# Editing a nanobody against a DUF3630 protein

The starting design is a 123-residue nanobody that sits against helices and a short strand of its target, a DUF3630 domain-containing protein from Alteromonadaceae. All structures and effects on binding described here are computed, not measured.

Target sequence: MQQLTTQSLTEALSLSDNGQLMINLPLPATPLAFTRLCEGLGKVFDQPPTELEWGADRAQARYLLPDMDLLLQAEWLCEAMWLTPSGYTQDYQNATEALQALLCRVANE

Starting nanobody: QVQLVESGGGLVQAGGSLRLSCAASGATSSLKLMTWFRQAPGKEREFVAAVNLDVGLPTYLPSVKGRFTISRDNAKNTVYLQMSSLKPEDTAVYYCGGPKRIGVFKKSNIDYWGQGTQVTVSS

This is the structural model for those sequences.
């Protein structure tokens, strides 16, 4: 298994046109690999993952940040992983603004 | 391919202002973000400001927030950095950067760089 460093995980993130944060990494092959990925991202966001769920064709987890709640979704049929703000403070006008602020914050850590 | 050219640098006294320009040419429709980075002597190139080219949303390094303003002129494919209340610590070569995708605001995510423009702030 590849080492999942804070640096490599941070650099795997990109903002999509649809207000989602793509995780540009191979999908985890096992529940343990998914858990390790979620824990690694927890270090990037400085918040542990919660509500980890593993299913046949999809998985998810949540991150409760001070200014936004993030839902991580992995879907094997779509071959994709991404984060979506399920909620954010009134300081943000939309999901894109919240995620752009997050991208700036994690770069400076 | 995208080409970026910075201009507007110079020597200014502390407390003064400068406006930097970054002109983009080539396949500019592929750009989603334009950024400014700076590199002081002996230091790594660091993020300063960015503007989302689709929605016009700016982002700033905390130490320049409130002093610097990034903006875009869509008709000219040009991005500006208005720098005010300049300090000697702002002395650096300023680089315009264009990533192929909007990623983390680090130099490693920038695909196209300009040649840089020198800003010198005297005390």

Residues are numbered sequentially along each chain, not by an antibody scheme. The binder's CDR2 loop gathers around target Q100, which forms hydrogen bonds with binder N52, T59 and the backbone of L57. Nearby, binder framework residue F47 rests on target C104.

In the CDR3 loop, binder I102 pairs backbone to backbone with L15 in the target strand, while binder V104, F105 and K106 cover the target helix from Q100 to A107. Binder R101 lies against target S14, binder S108 hydrogen-bonds to target E11, and binder D54 is near target D17.

Each candidate is made from, and compared with, the baseline, meaning the best design so far.

## Candidate 1: L57V and N109G

The complex formed with the binder bearing L57V and N109G is likely far looser than with the starting design. Binder L57 lies against target E97 and Q100, while N109, in CDR3, only grazes target E11. The variant has no reliable pose, so its contacts are unknown. Valine may reach the helix less well, or glycine may make CDR3 too flexible. Neither edit is kept.

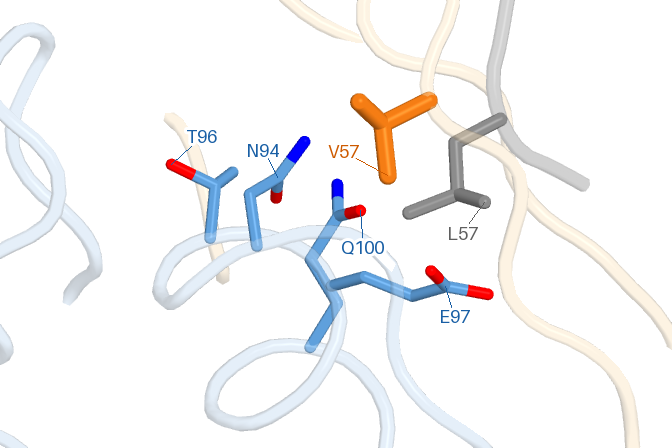
L57V beside target N94, T96, E97 and Q100, with the old side chain gray, the new one orange and target residues blue. These views use one predicted model apiece and draw its polar contacts as dashes; the text counts only contacts that most of the models share.

## Candidate 2: D54V and L57I

Given D54V and L57I, predicted binding rises. Binder D54 holds a negative charge close to that of target D17, whereas the neutral valine makes no consistent contact. Binder I57 keeps the backbone hydrogen bond to target Q100 and lies against target T96 and E97. Relief of charge repulsion is a plausible cause, but the branched isoleucine may also fit the helix better. Both edits enter the baseline.

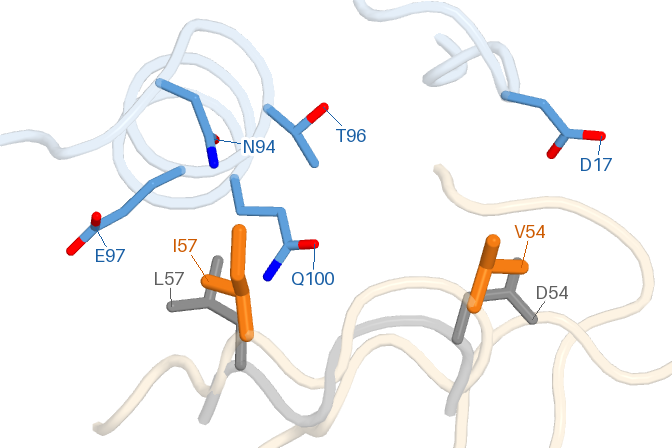
L57I and D54V with target D17, N94, T96, E97 and Q100.

## Candidate 3: G103V and N109L

For G103V and N109L, predicted affinity is greatly diminished versus the baseline. Both sites are in CDR3, where G103 brushes target L13, S14 and L103, and N109 just reaches target E11. The variant cannot be placed with confidence, and such light contacts do not explain so large a loss. The baseline stands.

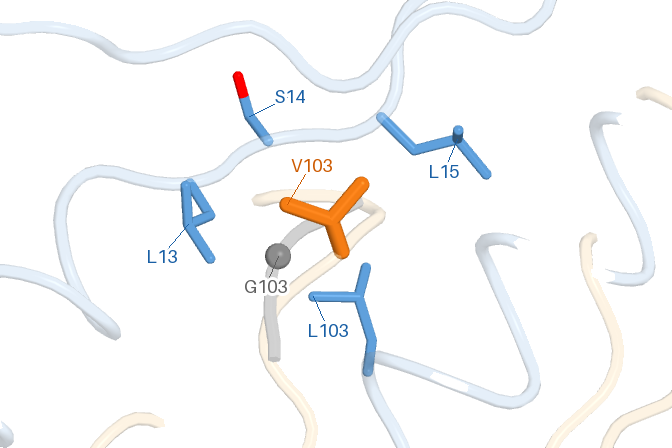
G103V with target L13, S14, L15 and L103.

## Candidate 4: T28D and L31F

With T28D and L31F, the binder likely ranks far below the baseline. Neither original CDR1 residue touches the target consistently, yet the variant has no dependable pose. A new charge or a bulky ring might disturb the neighboring loops, though the contacts offer no evidence for this. Both edits are dropped.

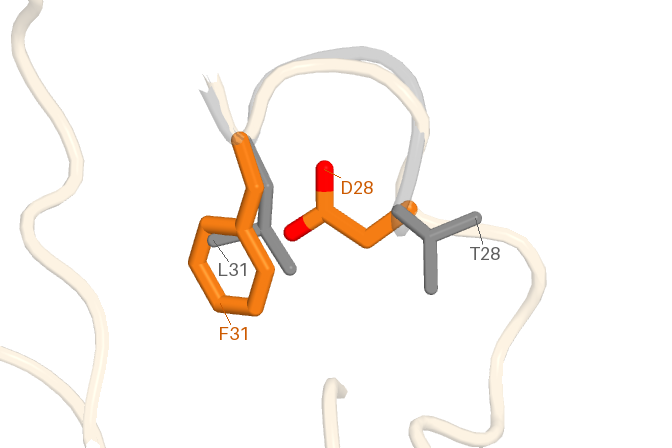
T28D and L31F laid onto the earlier design's pose, with no target residue close enough to draw.

## Candidate 5: T28D and N109L

The prediction suggests that T28D and N109L leave affinity much lower. Binder T28 has no stable partner on the target, and binder N109 only skims target E11. With the variant's placement uncertain, there is no specific interaction to blame. The baseline is unchanged.

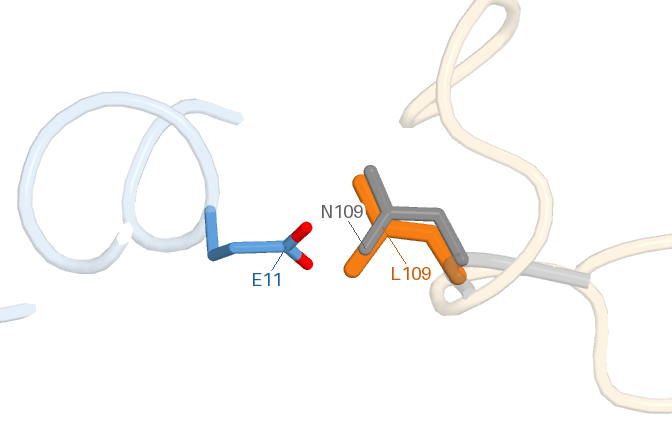
N109L laid onto the earlier design's pose, beside target E11.

## Candidate 6: T28D and G103V

The affinity of the T28D and G103V variant is estimated to be far lower than the baseline's. Binder T28 and G103 make little or no contact beforehand, and no trustworthy pose emerges afterward, so the cause is unclear and the edits are set aside. Notice that every pairing of T28D, G103V and N109L fares badly on this baseline, so no single edit accounts for all three losses.

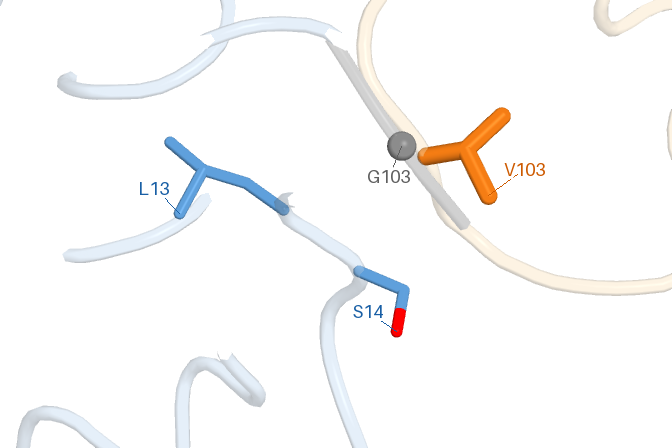
G103V beside target L13 and S14.

## Candidate 7: P99N and K107R

The complex with the binder bearing P99N and K107R is likely far tighter than with the baseline. Neither CDR3 position holds a steady target contact, before or after, and the changes appear elsewhere in the loop. Binder F105 gains a backbone-to-backbone hydrogen bond with target L103. Binder R101 loses its hydrogen bond to the backbone of target E11 and its packing against target S14.

Proline restricts the backbone, so replacing it may let CDR3 settle differently against the helix, although the arginine could also contribute. Both edits join the baseline.

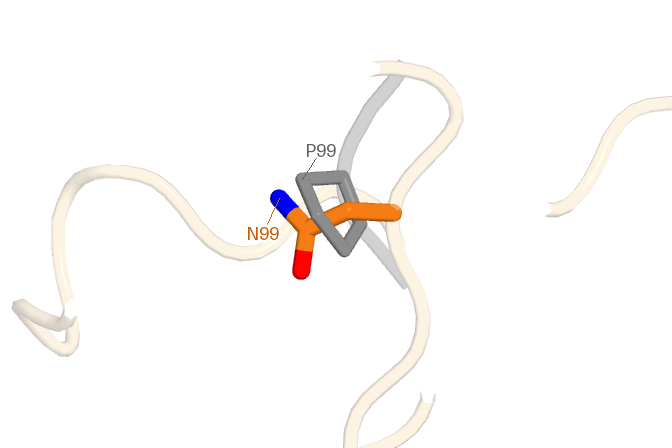
P99N, with no target residue near enough to draw.

## Candidate 8: N52M and R101M

Given N52M and R101M, predicted binding drops sharply. Binder N52 hydrogen-bonds to target Q100, while binder R101 now only brushes target S14. The variant has no reliable placement. Methionine cannot reproduce the hydrogen bonding of an amide, which makes position 52 a natural suspect, but losing the arginine's charge may matter too. Neither edit is carried forward.

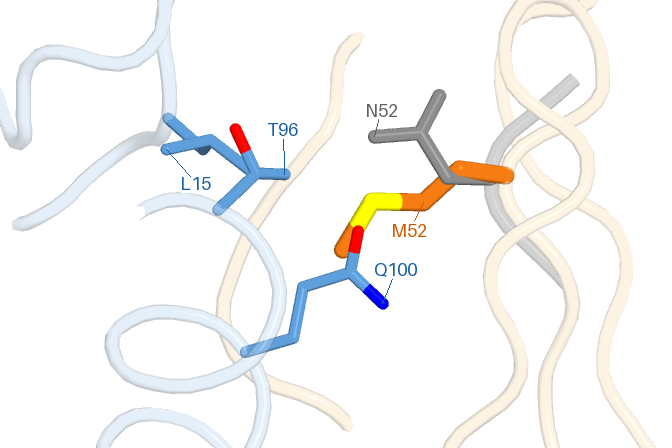
N52M laid onto the earlier design's pose, with target L15, T96 and Q100.

## Candidate 9: T59V and F105L

For T59V and F105L, computed affinity is much diminished. Binder T59 hydrogen-bonds to target Q100 and touches target C104. Binder F105 spreads over target Q100, L103 and C104. Valine has roughly threonine's shape but lacks its hydroxyl, and leucine offers less surface than an aromatic ring. Either loss could explain why no convincing pose is found. The baseline stays.

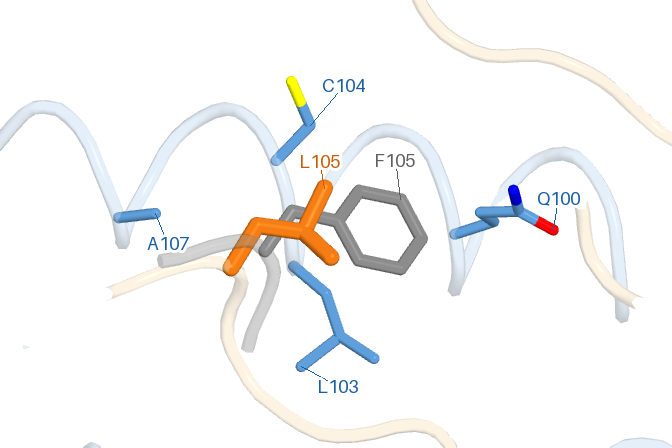
F105L with target Q100, L103, C104 and A107.

## Candidate 10: I57F and K106E

With I57F and K106E, the binder likely ranks far beneath the baseline. Binder I57 fits against target T96, E97 and Q100, and binder K106 leans on target A107. The new contacts cannot be established. A rigid ring may be too large at position 57, and reversing a positive charge may be costly at a site with several acidic residues. The pair is discarded.

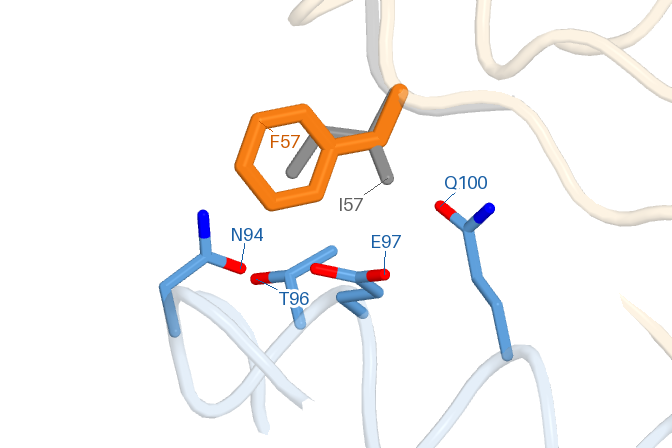
I57F laid onto the earlier design's pose, with target N94, T96, E97 and Q100.

## Candidate 11: G103V and N109L

On the present baseline, G103V and N109L would seem to leave predicted affinity higher. Binder V103, like the glycine before it, only grazes target L13 and L103. Binder L109 lies against target E11, where the asparagine has no steady contact, and binder V104 gains contact with target L13. Leucine beside glutamate is reasonable, because glutamate has a nonpolar stem below its charge. Both edits are kept.

The same pair fares very badly in candidate 3, and the only difference here is the presence of P99N and K107R. Those edits may reshape CDR3 so that it accommodates the new side chains. An edit's effect depends on the sequence around it.

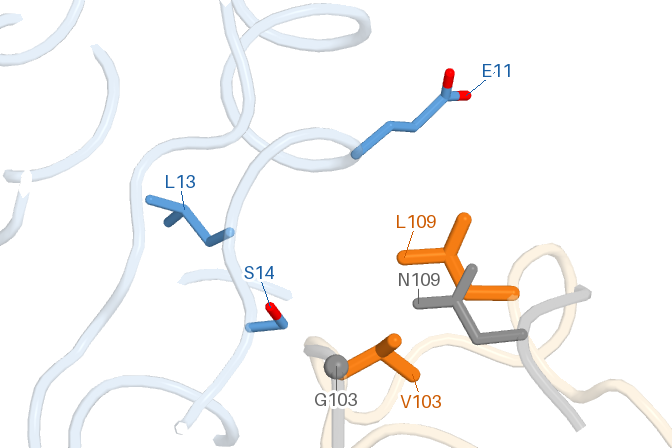
G103V and N109L with target E11, L13 and S14.

## Candidate 12: V55T and V103Y

The V55T and V103Y variant's affinity is estimated to be much lower than the baseline's. Binder V55, in CDR2, lightly touches target T96, as binder V103 does target L13 and L103. Light contact need not mean spare room, so tyrosine may crowd the strand. Without a dependable pose, however, the polar threonine cannot be ruled out. Neither edit is retained.

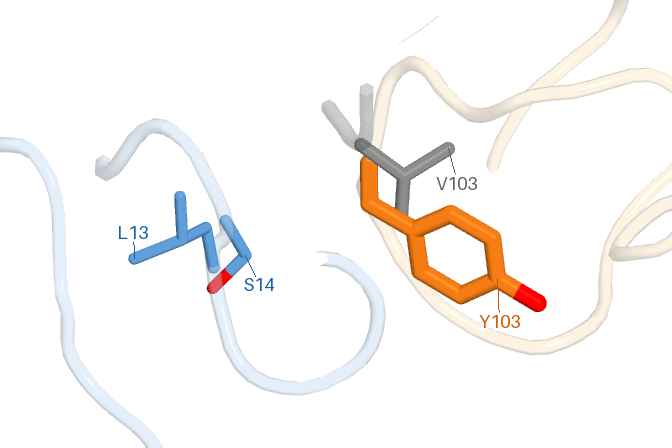
V103Y beside target L13 and S14.

## Candidate 13: P58G and I102S

The complex with the binder bearing P58G and I102S is likely far looser than with the baseline. Binder P58 hardly meets target Q100, but binder I102 both rests on target L15 and hydrogen-bonds to its backbone. The variant's position is unresolved. Serine may give up the hydrophobic support for that pairing, while glycine may slacken CDR2. The baseline holds.

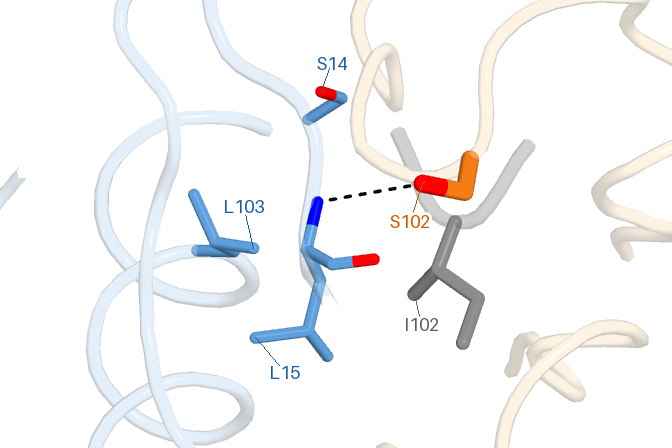
I102S with target S14, L15 and L103.

## Candidate 14: V54E and V104L

Given V54E and V104L, modelled binding falls steeply. Binder V54 by now rests against target D17, and glutamate puts a like charge there. The baseline's salt bridge between binder K32 and target D17 also disappears.

Binder L104 keeps the valine's contacts with target T10, L13, V106 and A107 and adds target L103, yet binder F105 loses its backbone hydrogen bond to that residue. Repulsion, a loop displaced by the larger leucine, or both may outweigh the extra packing. The edits are not kept.

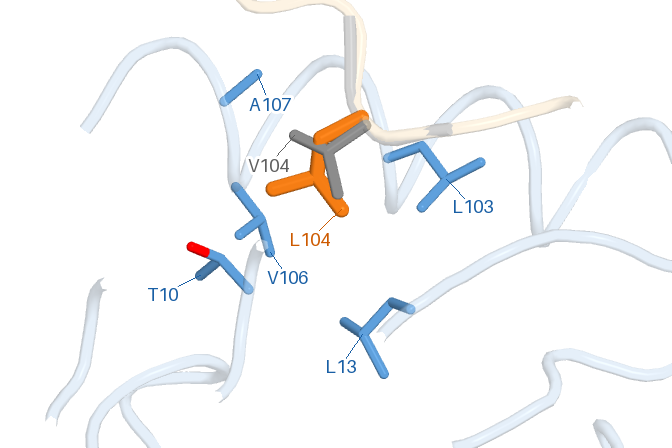
V104L among target T10, L13, L103, V106 and A107.

## Candidate 15: V54D and I57L

For V54D and I57L, expected affinity is diminished versus the baseline. These edits undo candidate 2. Binder L57 touches the same target residues as isoleucine and keeps the backbone bond to target Q100, while binder D54 again faces the like charge of target D17. Binder R101 regains packing against target S14, evidently without compensating. The contacts point toward repulsion, although position 54 is never edited alone. The baseline remains.

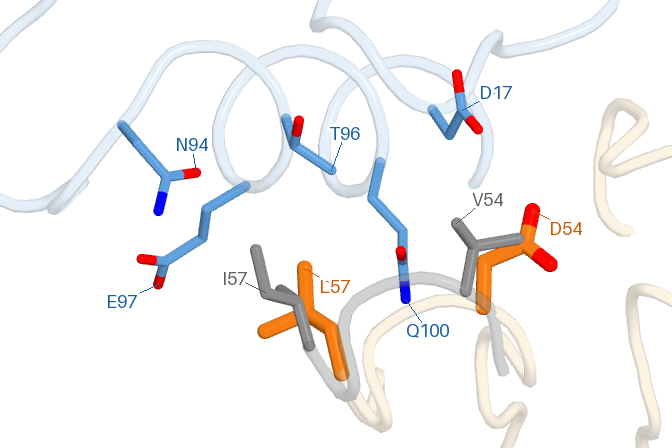
I57L and V54D with target D17, N94, T96, E97 and Q100.

## Candidate 16: R101F and F105S

With R101F and F105S, the binder likely ranks far below the baseline. Binder R101 hydrogen-bonds to target S14 in the baseline, which a phenylalanine side chain cannot do. Binder F105 covers target Q100, L103 and C104, a surface too broad for serine. No credible pose results, and either loss may be responsible. Both edits are dropped.

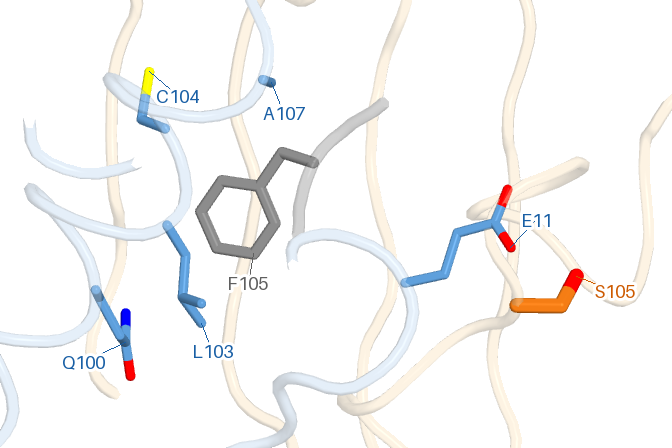
F105S laid onto the earlier design's pose, with target E11, Q100, L103, C104 and A107.

## The resulting design

The best design overall is candidate 11, which carries D54V, L57I, P99N, G103V, K107R and N109L. It has a confidently modelled interface and is predicted to bind far better than the starting design.

Final sequence: QVQLVESGGGLVQAGGSLRLSCAASGATSSLKLMTWFRQAPGKEREFVAAVNLVVGIPTYLPSVKGRFTISRDNAKNTVYLQMSSLKPEDTAVYYCGGNKRIVVFKRSLIDYWGQGTQVTVSS

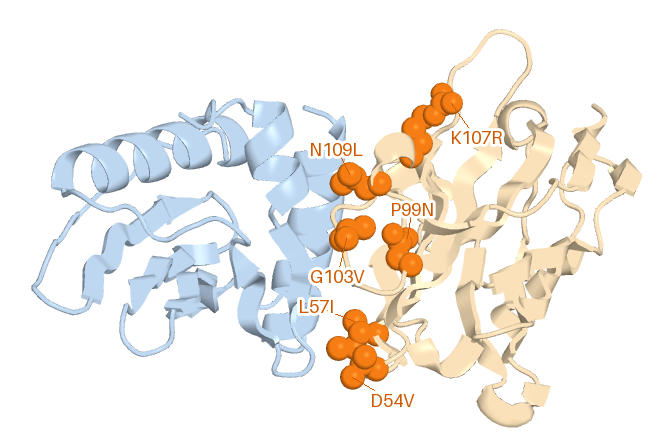
The whole final complex, with the target pale blue, the binder pale orange and side chains that differ from the start as orange spheres.

## What this target wants from a binder

The predictions favor a polar grip on target Q100, supplied by binder N52, T59 and the backbone of I57, whose medium-sized hydrophobic side chain lies along the helix. Near target D17, they favor a neutral residue such as valine at binder position 54, with binder K32 providing the opposite charge.

In CDR3, they favor hydrophobic side chains combined with backbone hydrogen bonds: binder I102 on target L15, a compact binder V104 between the target's helices and strand, and an aromatic binder F105 over target Q100, L103 and C104. Binder V103 and L109 help as a pair only once binder N99 and R107 are present, so residues without target contacts also deserve attention.

Because all edits come in pairs, advice on single positions remains an inference. With that caution, the predictions argue against an acid at binder position 54 or 106, an aromatic ring at 57 or 103, a small polar residue at 102 or 105, and any loss of the hydrogen bonds to target Q100.